Mutating an antibody Fv against a Roadblock/LC7 protein

A loop glutamate, met by three antibody side chains at once, marks this site on a Roadblock/LC7 domain-containing protein from Myxococcia. All structures and binding outcomes here are computer predictions, not measurements.

Target: MQIADVSASDRRNRRSDDLATALRFLLAAQRDRAGLTHLILADSEGMLIAWDGDAAECEELAAYAPFIARGEGYVLDSRRLAGVSVHTFKVRNDEELLLLLRGPGEADSLASTLLSSIEGVARILAR

Starting design: VH: QVQLLESGAELARPGASVKLSCKASGYTSTSKTRQWVRQRPGQGLEWIGAINPLYGTTRYSQKFKGKATLTADTSSSTASMQLSSLASEDSAVYYCARFPPDGDYWGQGTSVTVSS VL: DIQMTQSPSSLSASLGGKVTITCKANQDISILFAWYQHKPGKGPRLLIYYLFKLGSGISSRFSGSGSGRDYSFSISNLEPEDAATYYCLQRSKTSKTFGGGTKLEIK

In silico complex, binder last:
Amino acid sequence: MQIADVSASDRRNRRSDDLATALRFLLAAQRDRAGLTHLILADSEGMLIAWDGDAAECEELAAYAPFIARGEGYVLDSRRLAGVSVHTFKVRNDEELLLLLRGPGEADSLASTLLSSIEGVARILAR
Amino acid sequence: QVQLLESGAELARPGASVKLSCKASGYTSTSKTRQWVRQRPGQGLEWIGAINPLYGTTRYSQKFKGKATLTADTSSSTASMQLSSLASEDSAVYYCARFPPDGDYWGQGTSVTVSS
Amino acid sequence: DIQMTQSPSSLSASLGGKVTITCKANQDISILFAWYQHKPGKGPRLLIYYLFKLGSGISSRFSGSGSGRDYSFSISNLEPEDAATYYCLQRSKTSKTFGGGTKLEIK
Repeated sequence: MQIADVSASDRRNRRSDDLATALRFLLAAQRDRAGLTHLILADSEGMLIAWDGDAAECEELAAYAPFIARGEGYVLDSRRLAGVSVHTFKVRNDEELLLLLRGPGEADSLASTLLSSIEGVARILAR
Repeated sequence: QVQLLESGAELARPGASVKLSCKASGYTSTSKTRQWVRQRPGQGLEWIGAINPLYGTTRYSQKFKGKATLTADTSSSTASMQLSSLASEDSAVYYCARFPPDGDYWGQGTSVTVSS
Repeated sequence: DIQMTQSPSSLSASLGGKVTITCKANQDISILFAWYQHKPGKGPRLLIYYLFKLGSGISSRFSGSGSGRDYSFSISNLEPEDAATYYCLQRSKTSKTFGGGTKLEIK
């Protein structure tokens, strides 16, 4: 009987799938709890990592996120930015990530949701 | 100084598959999104897709769905693209790259030639 | 995917002159738009990103503008080294699209 070694790449791929699932569940729970229309995690280039909300709208918002995060959102149509906030935070290996929130809410409630979401993302990625 | 080092030229028969690689050197972060672009002889640049190597998230041009499969291994700082069901139209130079704001870095290009 | 129609496909111009190249999208896009220069035997080089921002070390002879579906790129005070093929790239979605390219010759 030949026993095949599971490569580091194979183990990492399975761990990556588990992380993606955990991130999706976290974002769904936070979006629902806070009454948001969109909650999006993207990398610094605007590549979607995980999201909850309308898929087409999330893809578009993620592409804008790096621009908005750099304070350059003022050149976009203000209707596209209604209810949108983008927050930059660092995770392992000093990777910068973008969290985009869209929806109604008071500033204090959105700040709490932001903090909880960032802490959850960081916890999941530390696994 | 950041470099993207691509694998060597490939010669393949129609219907075969090849796997191209793109290794990042000269930096410590393996998490930045890698882009893939091709240029067929006498043609313009075509965006194929992108992968975030840390999370495995991919996006593909509609044209290349089913043709290209992107993977990455952060421990080796290597992103890979498998091209399947090769046809003569797939003969091209294939680039890996990083786009702004993650920089403007391009590999040297990998030539793929598909012939019978 | 968004389709980009770039024109003209080729262009000839004199030293010291000015050229303008256009890209038209098949749907509304925004300032998430870039212009690249590509010379034979070299990798592409970023000239302009986010519609009008110059890349690192890029001359102010290069400029970009546009809105909606119509975008343009200009090179002023043409120099011999400007002979190249130029491409637009739309990035308004995570899926990206290059224009078909414009080959510029300096006569």

Numbering runs sequentially along each chain. Mutations and residues marked VH or VL belong to the antibody, and all other residues to the target. That glutamate is Glu45, initially held by VH Gln35, VL Arg91 and VL Lys96. Each mutant is made from, and compared with, the best so far: the working design.

Mutant 1. Problem: VH Ser29 has no steady contact, while VL Ser30 touches Tyr64 and VL Tyr50 touches Phe67. What does VH Ser29Leu with VL Ser30Asp/Tyr50Ala do? Solution: Computed binding goes up, and all three are carried forward. VL Asp30 hydrogen-bonds to Tyr64 and forms a salt bridge with Arg80, VL Ala50 still meets Phe67, and VH Leu29 finds no steady partner. Both VL salt bridges to Glu45 disappear. The new polar contacts may help, but no mutation is tested alone.

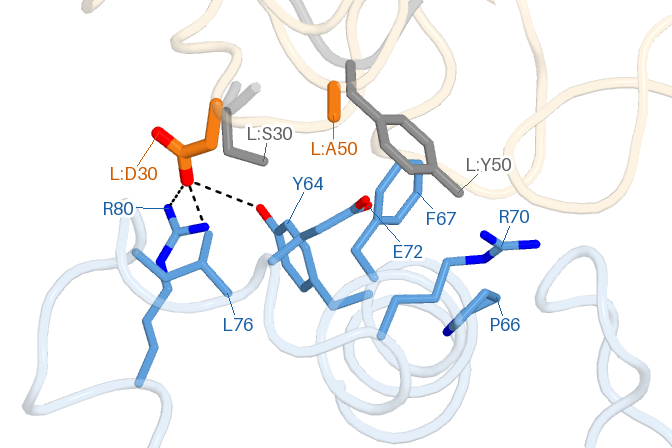
VL Ser30Asp/Tyr50Ala near Tyr64, Phe67 and Arg80, with old side chains gray, new ones orange and target residues blue. Each close-up shows one of several predicted models, with close polar atoms joined by dashes; only those that persist from model to model count as bonds in the text.

Mutant 2. Problem: VH Thr33 hydrogen-bonds to Asp43 and lies against Glu45 and Met47; VH Asp102 hydrogen-bonds to Ser44, close to the like-charged Glu96. How does VH Thr33Lys/Asp102Trp fare? Solution: It is strongly disfavored by the calculation, which finds no reliable complex. Lysine complements the acidic loop in charge, but either larger side chain may crowd it.

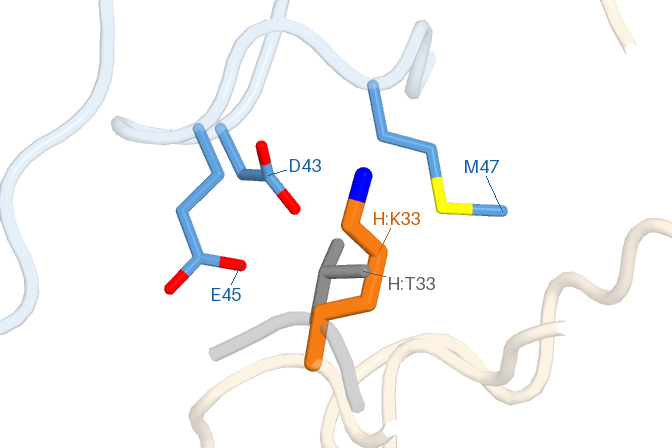
VH Thr33Lys beside Asp43, Glu45 and Met47.

Mutant 3. Problem: VL Asp30 engages Tyr64 and Arg80, and VL Thr94 rests against Glu59. What follows from VL Asp30Ile/Thr94Asn? Solution: The modelled interface deteriorates sharply, leaving no dependable placement. Isoleucine offers no polar group to Tyr64 or Arg80, a plausible cost, though VL Asn94 may share the blame.

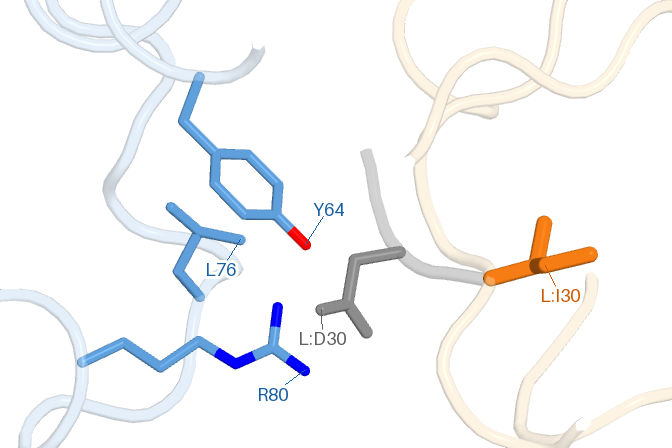
VL Asp30Ile, laid onto the working design's pose, with Tyr64, Leu76 and Arg80.

Mutant 4. Problem: VH Thr33 and VH Asn52 both hydrogen-bond to Asp43. What is the effect of VH Thr33Val/Asn52Thr? Solution: The pair is predicted to diminish binding greatly, and the docking becomes uncertain. Valine keeps threonine's shape without its hydroxyl, and threonine is shorter than asparagine, so both bonds to Asp43 may be lost.

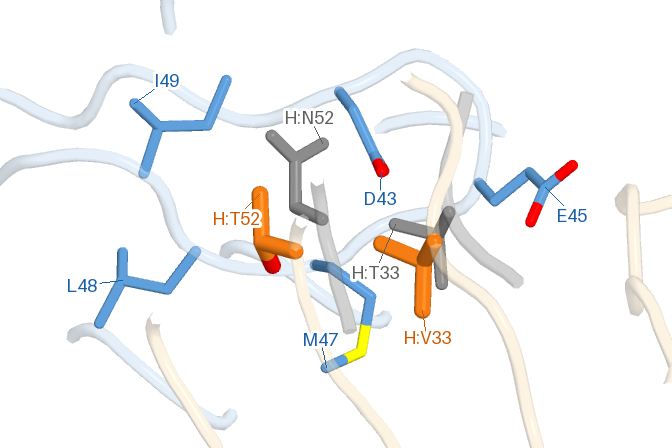
VH Thr33Val/Asn52Thr around Asp43, Met47 and Ile49.

Mutant 5. Problem: VH Thr33 sits against Asp43, Glu45 and Met47, while VH Arg98 only grazes Glu45. What about VH Thr33Gly/Arg98Glu? Solution: Computed binding falls steeply, with no trustworthy arrangement of the partners. Glycine removes the side chain that bonds to Asp43, and the new glutamate may repel Glu45.

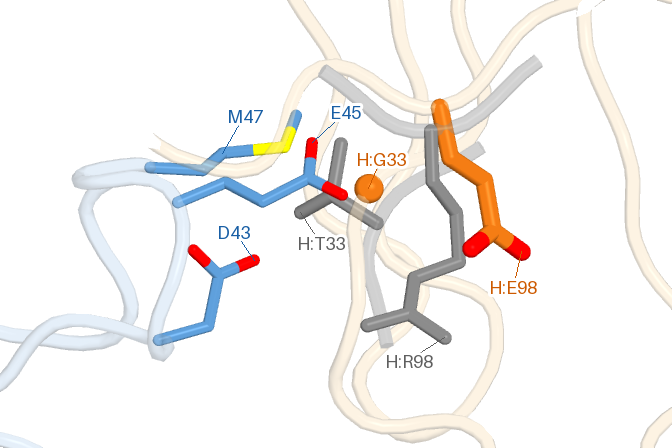
VH Thr33Gly/Arg98Glu with Asp43, Glu45 and Met47.

Mutant 6. Problem: VH Thr33Arg/Asn52Ser/Arg98Ser replaces two partners of Asp43 and a marginal neighbor of Glu45. How does it compare? Solution: It is expected to hurt badly, and the model cannot settle on a complex. Arginine may be too long for threonine's place, and serine at VH 52 too short to reach Asp43.

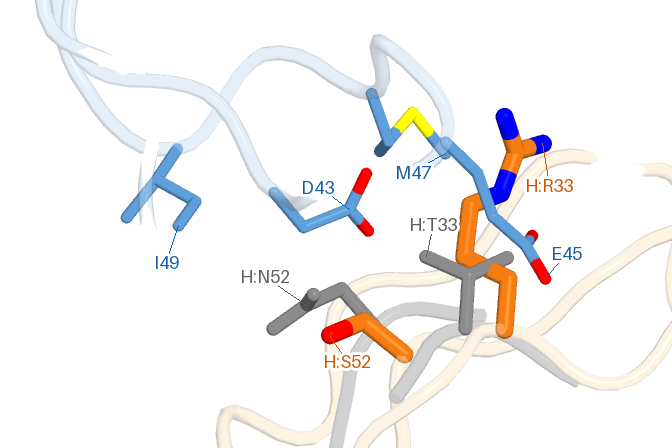
VH Thr33Arg/Asn52Ser near Asp43, Glu45, Met47 and Ile49.

Mutant 7. Problem: VH Thr33 bonds to Asp43, VH Asp102 bonds to Ser44, and VL Ser92 brushes Ala63. What comes of VH Thr33Trp/Asp102Glu with VL Ser92Arg? Solution: The calculation heavily disfavors it and yields no credible binding mode. All three side chains grow, so crowding is plausible. Every mutant replacing VH Thr33 has fared this way, suggesting a need for its small size and hydroxyl, although each carries other mutations.

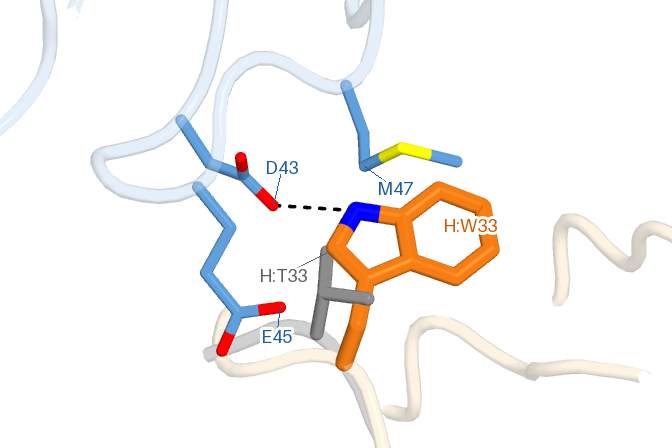
VH Thr33Trp next to Asp43, Glu45 and Met47.

Mutant 8. Problem: VH Thr57 leans on Met47. What does VH Thr57Lys change? Solution: Computed binding stays about level, and the mutation is not kept. The lysine only skims Met47, Leu48, Ile49 and Trp51. Salt bridges appear elsewhere, from VH Arg98 to Glu45 and VL Lys93 to Glu60, without net benefit. Close contact at VH 57 seems dispensable.

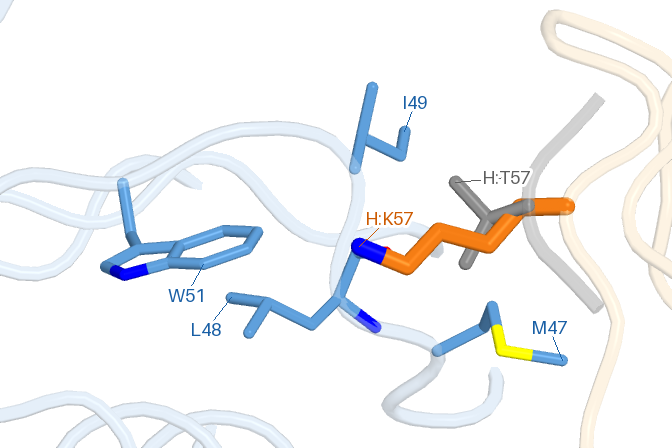
VH Thr57Lys beside Met47, Leu48, Ile49 and Trp51.

Mutant 9. Problem: VH Asn52 hydrogen-bonds to Asp43, and VL Arg91 to the backbone of Glu45. What happens with VH Asn52Asp and VL Arg91Tyr? Solution: The modelled interface deteriorates severely, and the antibody's position is left in doubt. One mutation sets a carboxylate against Asp43 and the other removes a positive charge near Glu45, so both probably suit this acidic loop poorly.

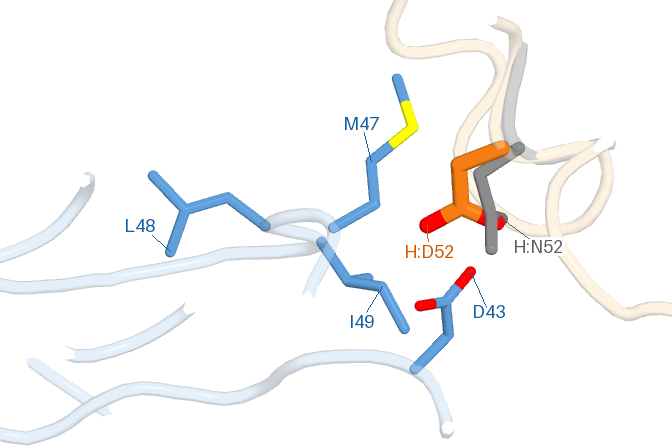
VH Asn52Asp, laid onto the working design's pose, with Asp43, Met47 and Ile49.

Mutant 10. Problem: VH Tyr55 contacts Leu23 and Ile49. What is the result of VH Tyr55Leu? Solution: This single mutation is predicted to boost binding greatly and joins the working design. Leucine nestles against Leu19, Ala20 and Ile49. New backbone hydrogen bonds link VH Thr30 and VH Ser31 to Glu95, and VH Thr33 to Asp43. A smaller nonpolar side chain probably fits this hydrophobic patch better, letting the neighboring VH loop settle closer.

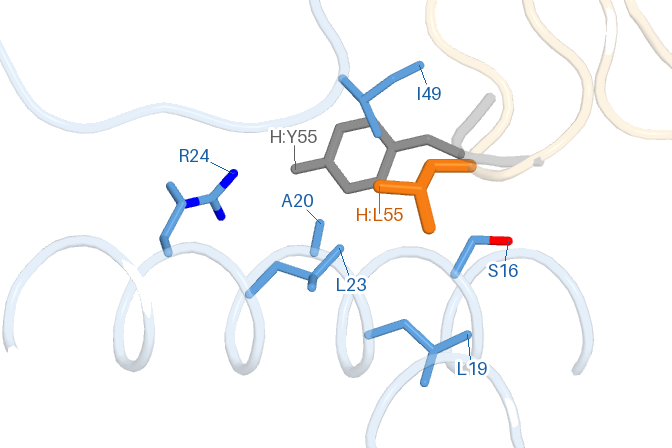
VH Tyr55Leu among Leu19, Ala20, Leu23 and Ile49.

Mutant 11. Problem: VL Thr94 rests against Glu59. Does VL Thr94Phe make a difference? Solution: The modelled interface is about as good as before, so threonine stays. Phenylalanine touches the same glutamate, while VH Arg98 gains a salt bridge to Glu45 and VH Phe99 loses contact with it. There seems to be room for a ring here, but little reward.

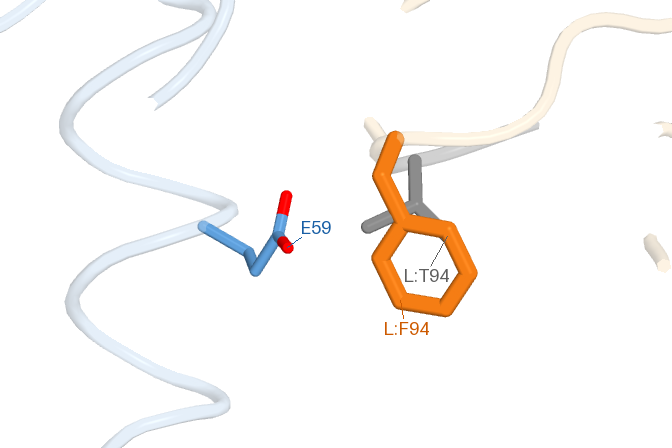
VL Thr94Phe beside Glu59.

Mutant 12. Problem: VH Asp102 bonds to Ser44, VL Leu32 covers Ala63, Tyr64 and Phe67, and VL Leu51 has no steady partner. How does VH Asp102Asn with VL Leu32Lys/Leu51Phe fare? Solution: Computed binding drops a long way. VL Phe51 gains Phe67, Glu72, Val75 and Leu76, but VL Lys32 loses Ala63, and VH Asn102 leaves Ser44 for Arg70. Placing a charge against the aromatic helix face may cost more than the added contacts return, though the three effects cannot be separated.

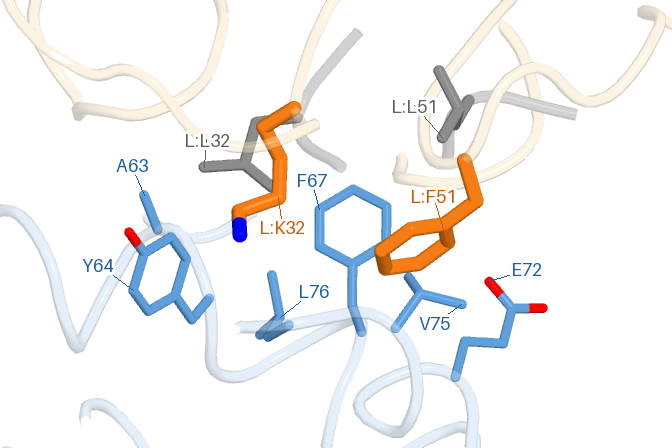
VL Leu32Lys/Leu51Phe with Ala63, Tyr64, Phe67, Glu72, Val75 and Leu76.

Mutant 13. Problem: VH Leu55 meets Leu19, Ala20 and Ile49, and VH Thr58 lightly touches Met47. What does VH Leu55Gln/Thr58Leu do? Solution: It is expected to hurt considerably, with no convincing complex emerging. Glutamine's polar amide probably suits the hydrophobic patch poorly, although VH Leu58 may contribute.

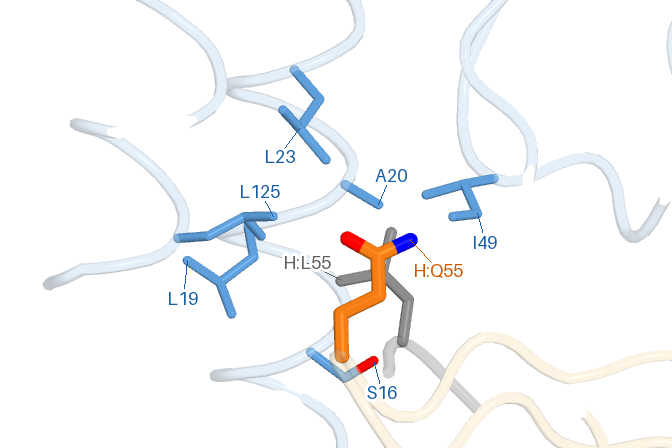
VH Leu55Gln near Leu19, Ala20, Leu23 and Ile49.

Mutant 14. Problem: VH Leu29 grazes Glu95, and VL Asp30 bonds to Tyr64 and Arg80. What follows from VH Leu29Ser with VL Asp30Asn? Solution: The pair is favored by the calculation and carried forward. The restored VH Ser29 hydrogen-bonds to Glu95, while VL Asn30 lies against Tyr64 and Arg80 without the salt bridge. VH Arg98 now pairs with Glu45 and VH Asp102 with Arg70, though VH Gln35 releases Glu45. Either mutation could explain the gain, and a negative charge at VL 30 appears unnecessary.

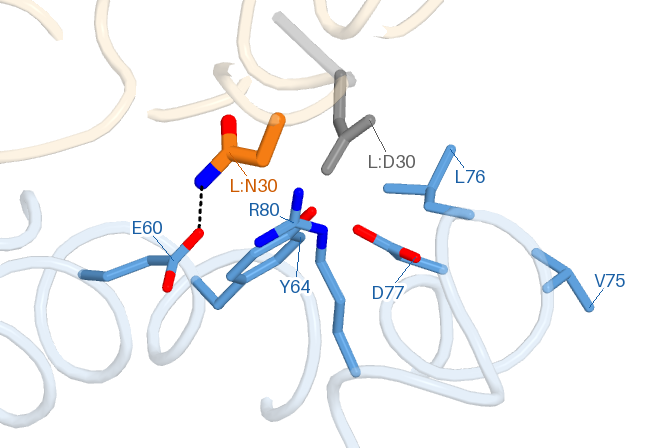
VL Asp30Asn beside Tyr64, Leu76 and Arg80.

Mutant 15. Problem: VH Leu55 touches Leu19 and Ala20, VH Pro100 touches Glu45, and VH Pro101 lies against Pro66, Phe67 and Arg70. What about VH Leu55Val/Pro100Leu/Pro101Phe? Solution: The modelled interface deteriorates markedly. VH Val55 reaches Ala20, Ile49 and, through a backbone hydrogen bond, Ser16, but misses Leu19. VH Leu100 hardly meets Glu45, and VH Phe101 gains no new partners. Valine may be too short, and losing both prolines may loosen the loop.

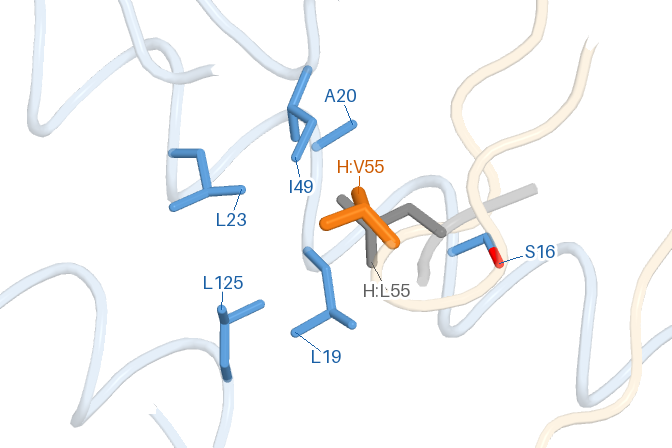
VH Leu55Val with Ser16, Leu19, Ala20 and Ile49.

Mutant 16. Problem: VH Arg59 and VH Arg98 form salt bridges with Glu59 and Glu45 respectively, and VH Phe99 skims Glu45. How does VH Arg59His/Arg98Ile/Phe99Leu compare? Solution: It is predicted to diminish binding substantially. VH His59 turns to Met47 and the Leu48 backbone, VH Ile98 has no steady contact, and VH Leu99 remains marginal. Losing two salt bridges to this acidic surface is a likely cause.

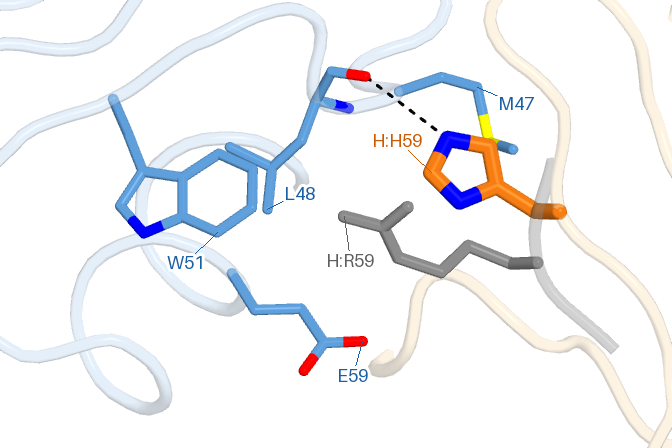
VH Arg59His near Met47, Leu48, Trp51 and Glu59.

Mutant 17. Problem: VH Asn52 bonds to Asp43 and touches Met47 and Ile49, while VH Arg59 pairs with Glu59. What is the effect of VH Asn52Leu/Arg59Phe? Solution: Computed binding goes down. VH Leu52 contacts Asp43 and Ile49, and VH Phe59 contacts Met47, but the hydrogen bond and salt bridge are gone. Nonpolar contact apparently makes up for them only in part.

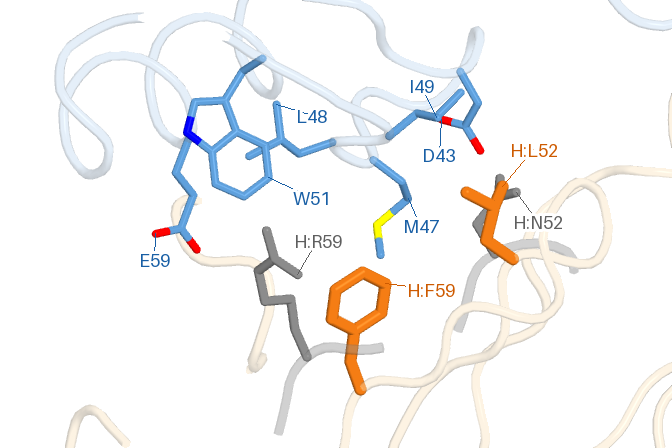
VH Asn52Leu/Arg59Phe around Asp43, Met47, Ile49 and Glu59.

The best design overall is mutant 14, which differs from the start by VH Tyr55Leu and VL Ser30Asn/Tyr50Ala. Its interface is confidently modelled, and its predicted binding is far better than the start's.

Final design: VH: QVQLLESGAELARPGASVKLSCKASGYTSTSKTRQWVRQRPGQGLEWIGAINPLLGTTRYSQKFKGKATLTADTSSSTASMQLSSLASEDSAVYYCARFPPDGDYWGQGTSVTVSS VL: DIQMTQSPSSLSASLGGKVTITCKANQDINILFAWYQHKPGKGPRLLIYALFKLGSGISSRFSGSGSGRDYSFSISNLEPEDAATYYCLQRSKTSKTFGGGTKLEIK

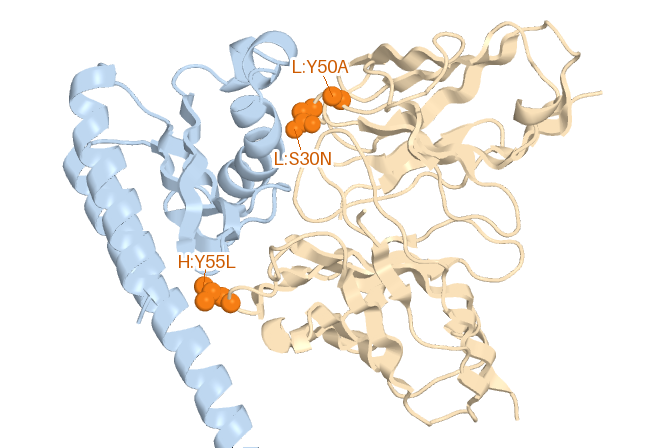
The whole final complex, with the target pale blue, the antibody pale orange and side chains that differ from the start as orange spheres.

What does this target want? The predictions favor compact hydrogen-bond donors at VH Thr33 and VH Asn52 for Asp43, small polar residues at VH 29 to 31 for Glu95, and arginines at VH 59 and VH 98 for Glu59 and Glu45. The clearest single preference is leucine over tyrosine at VH 55, against Leu19 and Ala20. Around Phe67, they favor keeping the nonpolar VL Leu32 and VH Pro101, with VH Asp102 paired to Arg70 and a small polar residue at VL 30 beside Tyr64 and Arg80. VH 57 tolerates lysine and VL 94 phenylalanine, without gain.

The predictions argue against bulk or loss of the hydroxyl at VH 33, added acids facing Asp43 or Glu45, polar or charged groups on the hydrophobic patches, and replacing the VH 100 and 101 prolines. These cautions are inferences, since each rests on mutants carrying several mutations.